The nanobody in this study covered a surface formed by several strands, a helix and the adjoining loops of an FkbM family methyltransferase from Peribacillus. Hydrophobic and aromatic side chains lay along the strands and helix, with polar and charged ones at the margins. All structures were predicted, and effects on binding were inferred from the computed interfaces rather than measured.

Target sequence: MKLSADSSELFSDLTHGTISIDCGAHVGNVTEKMAEKGALVYAFEPNPFAFEKLKNRFLNYPNVICFNQAVWHKNDKIFLYFEKGASQYPIENCVGSSIISYNPYIDQKDSIEIEAVDFTEFLNNIDKKIKLVKLDIEGAEFDVLRKMIDLNLHENIETIVVETHEWLIPEMKSAAENLKELIRERNITNIFLNWI

Starting binder: QVQLQESGGGLVQPGGSLRLSCAASGSFYGILNSGWYRQTPGNQRELVATINPAGQTKYADSLKGRFTISRENAENTVYLQMNSLKPEDTAIYYCKYHELLRTGKFYDYWGQGTQVTVSS

The predicted pose of the binder on its target:
Amino acid sequence: MKLSADSSELFSDLTHGTISIDCGAHVGNVTEKMAEKGALVYAFEPNPFAFEKLKNRFLNYPNVICFNQAVWHKNDKIFLYFEKGASQYPIENCVGSSIISYNPYIDQKDSIEIEAVDFTEFLNNIDKKIKLVKLDIEGAEFDVLRKMIDLNLHENIETIVVETHEWLIPEMKSAAENLKELIRERNITNIFLNWI
Amino acid sequence: QVQLQESGGGLVQPGGSLRLSCAASGSFYGILNSGWYRQTPGNQRELVATINPAGQTKYADSLKGRFTISRENAENTVYLQMNSLKPEDTAIYYCKYHELLRTGKFYDYWGQGTQVTVSS
Repeated sequence: MKLSADSSELFSDLTHGTISIDCGAHVGNVTEKMAEKGALVYAFEPNPFAFEKLKNRFLNYPNVICFNQAVWHKNDKIFLYFEKGASQYPIENCVGSSIISYNPYIDQKDSIEIEAVDFTEFLNNIDKKIKLVKLDIEGAEFDVLRKMIDLNLHENIETIVVETHEWLIPEMKSAAENLKELIRERNITNIFLNWI
Repeated sequence: QVQLQESGGGLVQPGGSLRLSCAASGSFYGILNSGWYRQTPGNQRELVATINPAGQTKYADSLKGRFTISRENAENTVYLQMNSLKPEDTAIYYCKYHELLRTGKFYDYWGQGTQVTVSS
């Protein structure tokens, strides 16, 4: 069964006093669904053009805090690669991007340097239980999730939904299988790898 | 640069009340929480209360019920309402904001402190 922004049960109890995190927020469609009932939402979007749209969308939402950083497994400066054909458009409109240099849909020569944050350090700075985390981060999800599980940080989150990208990035097939095995071995029931 | 301006301290009789304010100048990139700490001579700063942008609060156990932390989301201001004050509450009170920086590092902004004195 697939989960998406249309899966209304995921958002129904994201009310005032709860916390949700939208990793890979893009232009904020999921962020809005998380925030509309009053939840505190932390939204991460590394693409500066998507981020400007995201930030502007939520200017009047005191319950939405937007970060122009990639969610990753460590703090670093990394490259963000834009999708192929971006030079055919004003660069300000290019919201498709990835930090994975061997993604077949990006142009390796069309990149910018961005900030990446260690998501596990971010989670350690949230001293309250989190209702929902969405990870849609274009191939970074496997390293991030493995680190979260190794540190037991997934246990402080009620529901984690993930779009994995091995279907798009074949080099990641073994990482995807290793993650599924880890989830099964640890009897983890709150991580769902079927977000769309 | 963010700067914090505390106000509302002073001298008060036992049983009295004070309201502390901490106004932040400038803009935050990503506030995670804010709060109040206090310090007496010869001792470490101790937690009084914290509040996050969701309005969730945390209090030192000994202060629960007498002190209330609040914030105005649009003003970058955090308040501490202190009721039923006792001489043991005499301390320098510091506000703190906790932020995620663009570099991925966490940073604490501290105020310079405001004296609260409860006469014995």

Residues were numbered sequentially along each chain, not by an antibody scheme. Each trial was compared with the parent, the best design up to that point.

### Trial 1: Y29Q

Y29Q was predicted to render the binder less potent at binding the target. In the parent, Y29 of CDR1 lay against target F67 and Q69 and hydrogen-bonded to Q69 and the N68 backbone. Glutamine kept none of these interactions and only grazed target I65, C66 and F67. Although its amide can form hydrogen bonds, it probably lacked the reach and flat surface that tyrosine offered to F67. The starting design remained the parent.

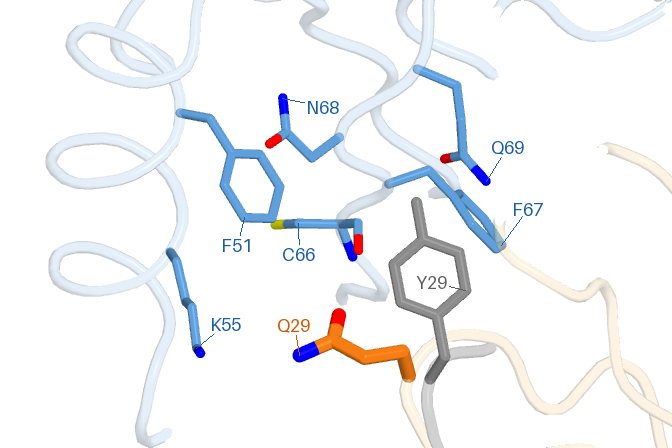
Y29Q near target F67, N68 and Q69, with the old side chain in gray, the new one in orange and target residues in blue. In every panel, a dashed line is a polar contact in that particular model; the text counts only contacts that most of the models share.

### Trial 2: G30S/P53E

With G30S/P53E, predicted binding suffered greatly. The variant had no reliable pose, so its contacts could not be read. In the parent, G30 of CDR1 had only skimmed target I65 and F67, while P53 of CDR2 rested on target L40 and I65. A charge against that hydrophobic pair was a plausible cause, but this trial alone could not separate the swaps. Neither was kept.

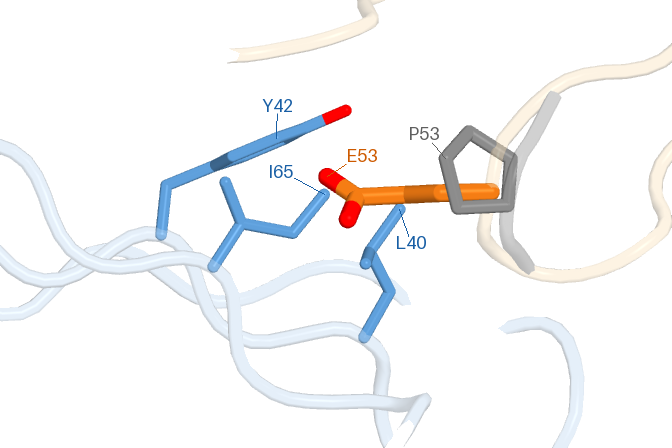
P53E, overlaid on the parent's pose, with target L40, Y42 and I65.

### Trial 3: G30L

For G30L, the predicted outcome was a large loss of affinity. Leucine might have extended the faint contact of binder G30 with target I65 and F67, but no dependable complex emerged. The gap may have been too narrow for so large a side chain, or CDR1 may have been unable to keep its shape. The swap was discarded.

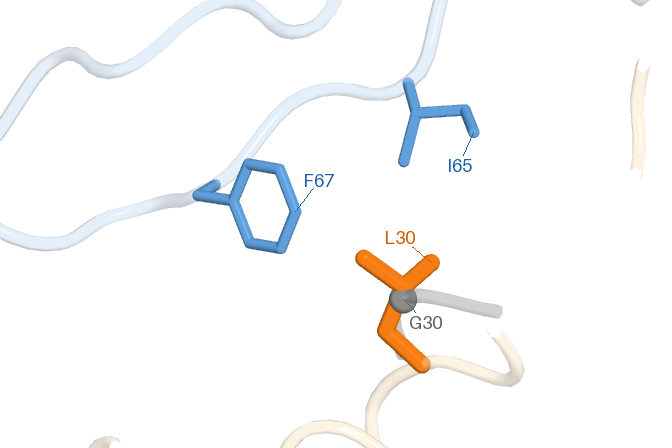
G30L with target I65 and F67.

### Trial 4: P53E

P53E alone rendered the binder far less potent in the prediction, again leaving its placement uncertain. This swap was therefore sufficient for a loss like that in trial 2, and the effect of G30S remained open. Proline had given CDR2 a rigid, nonpolar surface against target L40 and I65. Glutamate probably both loosened the loop and brought a carboxylate to a patch with nothing to compensate its charge. P53 was retained.

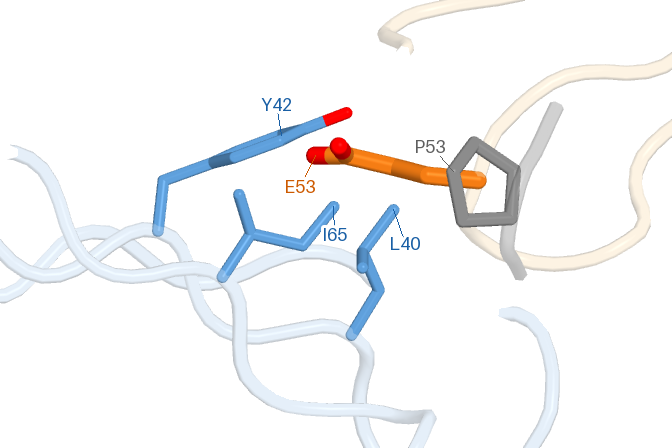
P53E, superposed on the parent's pose, beside target L40, Y42 and I65.

### Trial 5: Y29F/F106Y

With Y29F/F106Y, modelled binding suffered. The pair removed a hydroxyl from CDR1 and added one to CDR3. Binder F29 still lay against target F67 but lost the contact with Q69 and the hydrogen bonds to Q69 and the N68 backbone. Binder Y106 preserved the packing on target E121 and N125 and added a hydrogen bond to the F122 backbone.

Elsewhere, the backbone of binder I31 gained a hydrogen bond to target Y42, binder P53 left target I65, and the backbone of binder G104 lost its hydrogen bond to target N75. The pair was not carried forward.

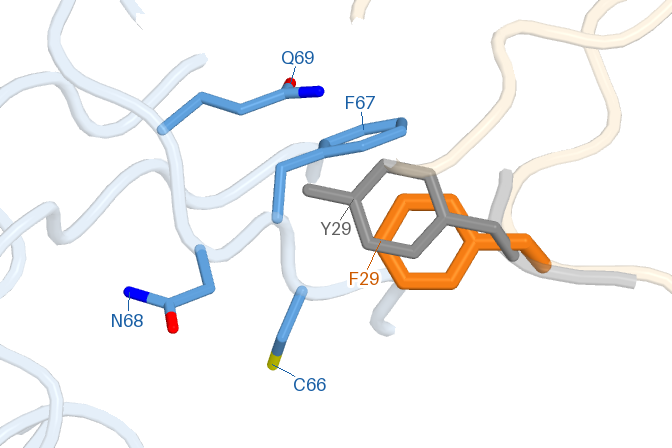
Y29F with target C66, F67, N68 and Q69.

### Trial 6: F106Y

For F106Y alone, the prediction was a gain of affinity. The ring still rested against E121 and N125 on the target helix, and the new hydroxyl reached the backbone of target F122. That added hydrogen bond apparently outweighed the lost packing of binder Q56 on target G17 and the lost bond between binder G104 and target N75.

The result also traced the loss in trial 5 to Y29F. Together with Y29Q, it suggested that position 29 benefited from both the ring and the hydroxyl of tyrosine. The F106Y variant became the parent.

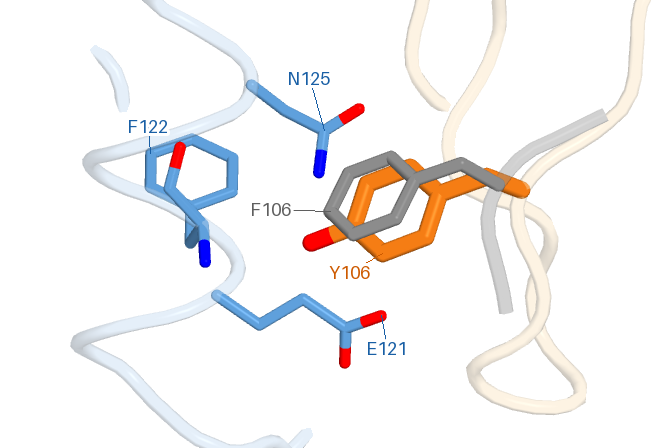
F106Y with target E121, F122 and N125.

### Trial 7: L100Y

L100Y was predicted to make the binder much less potent. In the parent, L100 of CDR3 sat against the rings of target F67 and F122, whereas the variant could not be placed reliably. Tyrosine is longer, more rigid and polar at its tip, and it probably did not fit a hydrophobic site that suited a compact aliphatic group. The swap was dropped.

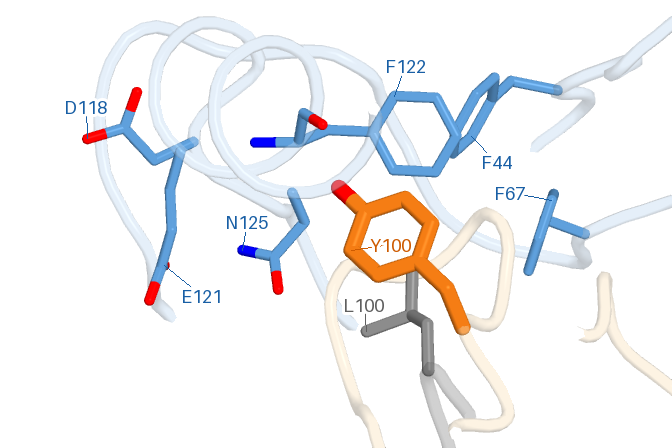
L100Y, laid onto the parent's pose, among target F44, F67, E121, F122 and N125.

### Trial 8: Q56M/L100Y

With Q56M/L100Y, computed binding suffered heavily, and no trustworthy pose was found. Q56 of CDR2 had hydrogen-bonded to the backbone of target G17 and lain against target I19 and K128. Methionine could offer similar packing but not the amide's hydrogen bonding. Because L100Y had already caused a large loss by itself, the trial said little about Q56M. The parent was unchanged.

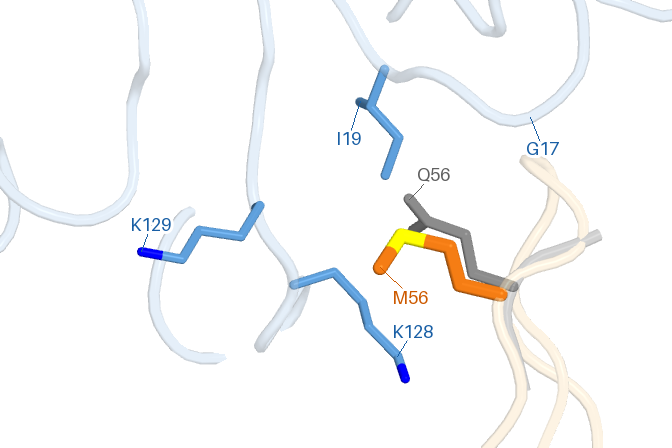
Q56M, overlaid on the parent's pose, with target G17, I19, K128 and K129.

### Trial 9: G30S/L100I

For G30S/L100I, the predicted outcome was a gain of affinity. Binder S30 settled against target I65, which glycine had only brushed, and binder I100 kept the leucine's contacts with target F67 and F122.

Neighboring CDR1 contacts also changed. Binder Y29 gave up its interactions with target N68 and Q69, packed against I65 and hydrogen-bonded to the C66 backbone, while binder L32 gained contact with target N125. Serine may have been small enough to fill a gap that leucine could not enter, and isoleucine preserved the aliphatic character of position 100. Neither swap could be credited alone. Both joined F106Y in the new parent.

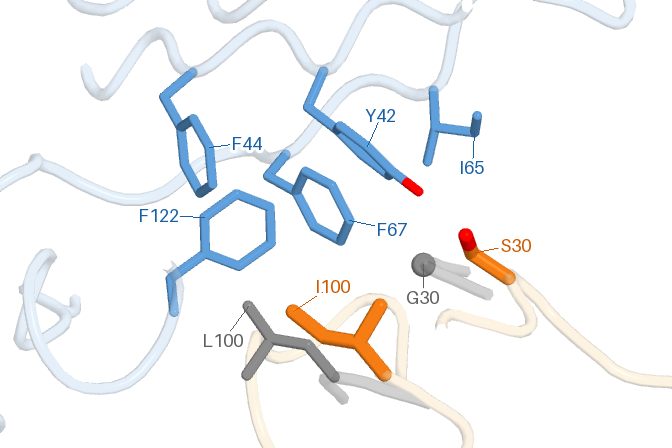
G30S/L100I with target Y42, F44, I65, F67 and F122.

### Trial 10: N52S/T57S

N52S/T57S left the binder far less potent in the prediction. Both CDR2 residues had been marginal in the parent, with N52 lightly touching target I19 and K128, and T57 lightly touching K128. Neither serine held a persistent contact.

The larger changes lay nearby. Binder N33 lost its hydrogen bonds to target K128 and the I126 backbone, and binder K58 no longer lay against K128. One or both original residues may thus have supported the arrangement around this lysine despite making little contact themselves. The swaps were not kept.

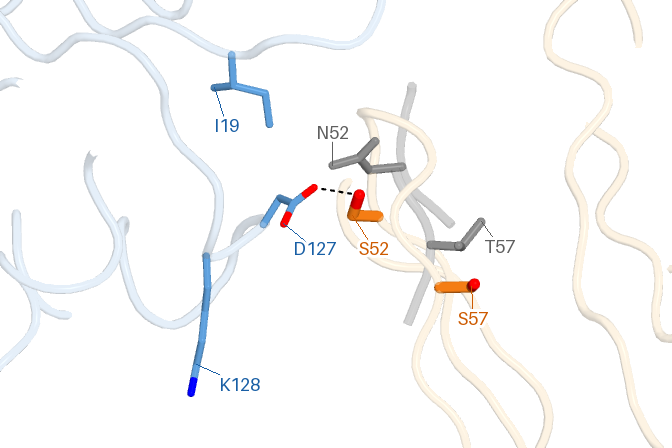
N52S/T57S with target I19, D127 and K128.

### Trial 11: N33G/G104R

With N33G/G104R, predicted binding suffered severely, and the complex was too uncertain to interpret. N33 of CDR1 had hydrogen-bonded to target K128 and to the backbones of N125 and I126, and glycine removed its amide. G104 of CDR3 had only skirted target Q69 and V117, where arginine would add bulk and charge and restrict the loop backbone. Either change could have accounted for the loss, and both were discarded.

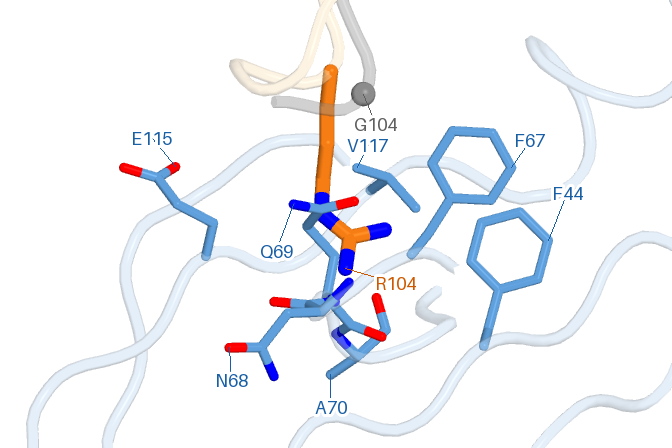
G104R, superposed on the parent's pose, near target F67, Q69, E115 and V117.

### Trial 12: L32H/T103A

For L32H/T103A, the computed outcome was a large loss of affinity, with no well-defined pose. L32 of CDR1 had fitted against target Y42 and N125, while T103 of CDR3 had made only slight contact with target Q69. Putting a polar imidazole in place of a packed leucine seemed the likelier cause, although threonine may have helped shape CDR3. The swaps were not tested separately, and the parent stood.

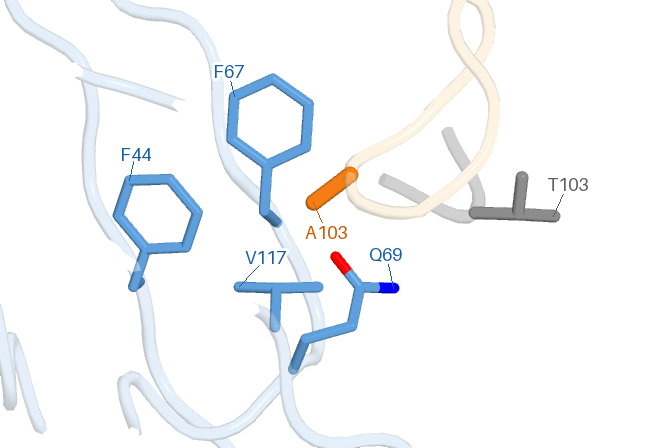
T103A, laid onto the parent's pose, with target F44, F67, Q69 and V117.

### Trial 13: T50N/Y106S

T50N/Y106S was predicted to render the binder far less potent, and the variant lacked a credible pose. T50 of CDR2 had hydrogen-bonded to target K128, and asparagine would present its polar group in a different geometry. Serine at binder position 106 retained a hydroxyl but lacked the ring that had covered target E121 and N125, and it was probably too short to reach the F122 backbone. The share of each swap was unresolved, and neither was kept.

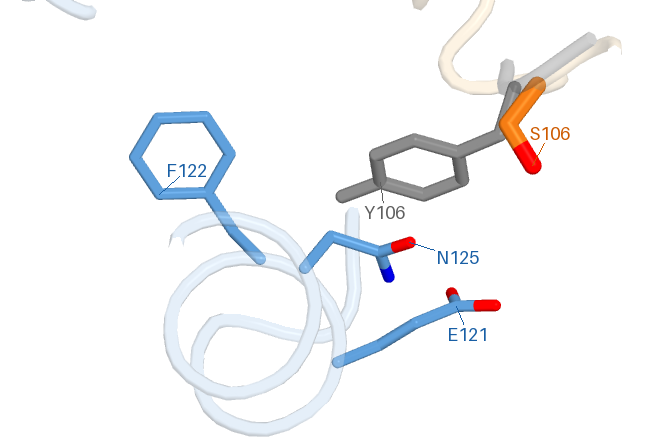
Y106S, overlaid on the parent's pose, with target E121, F122 and N125.

### Trial 14: I31F

With I31F, modelled binding suffered. This CDR1 position only grazed target Y42, whether it held isoleucine or phenylalanine, so the larger ring added no useful packing. The contacts did not explain the loss. I31 was retained.

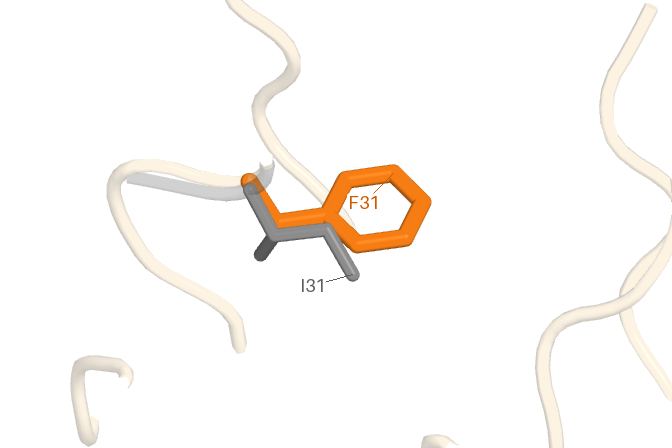
I31F, with no target residue close enough to be drawn.

### Trial 15: S30G/Y106F

For S30G/Y106F, the prediction was a large loss of affinity. These reversions left L100I as the only difference from the start, and the pose shifted. Binder G30 lost the packing on target I65 and only brushed F67. Binder F106 stayed against target E121 and N125 but lacked the hydrogen bond to the F122 backbone.

Binder Y29 moved from target I65 and C66 back toward N68 and Q69, and binder L32 exchanged target N125 for F122. L100I alone therefore did not sustain the parent's CDR1 arrangement, which probably depended on S30, Y106 or both. The reversions were rejected.

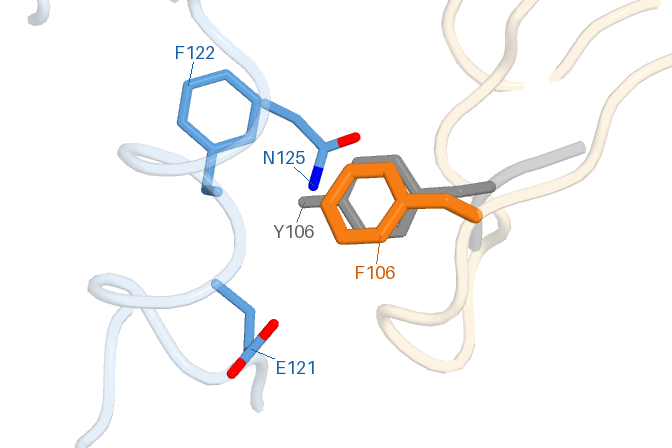
Y106F with target E121, F122 and N125.

### The final design

The best design came from trial 9 and carried G30S/L100I/F106Y. It was predicted to bind far better than the start, with a confidently modelled interface.

Final binder: QVQLQESGGGLVQPGGSLRLSCAASGSFYSILNSGWYRQTPGNQRELVATINPAGQTKYADSLKGRFTISRENAENTVYLQMNSLKPEDTAIYYCKYHEILRTGKYYDYWGQGTQVTVSS

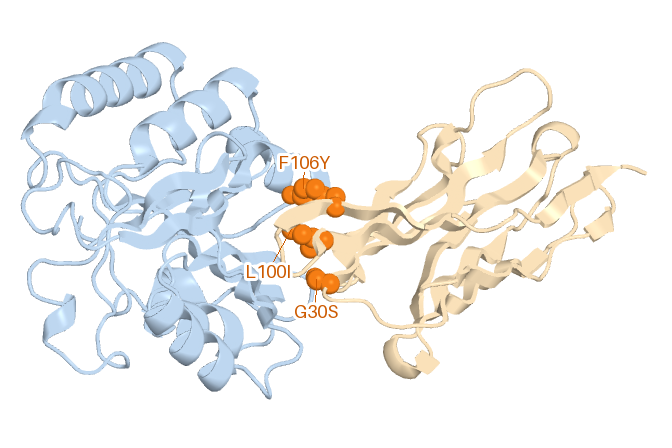
The final complex, with the target in pale blue, the binder in pale orange and side chains that differ from the start as orange spheres.

### What the predictions favored

On the hydrophobic part of the target, the predictions favored closely fitting side chains. These were an aliphatic residue at binder position 100 against target F67 and F122, proline at 53 against L40, and a small residue at 30, serine in the best design, beside I65. Tyrosine was preferred at binder positions 29 and 106, where a ring could pack while its hydroxyl reached the target backbone, at C66 and F122 respectively.

At the polar margin, the best model surrounded target K128 with hydrogen bonds from binder N33 and T50 and packing from Q56 and K58, the last also forming a salt bridge with target D127. Binder L32 and H98 engaged target N125, and the backbone of binder R102 bonded to target Q69. Evidence for these positions was weaker, as they were changed only in pairs or not at all.

The predictions argued against glutamate at binder position 53, bulkier side chains at 30, 31 and 100, and removal of the ring or hydroxyl at 29. They also disfavored trimming N52 and T57 together, even though both made little direct contact with the target.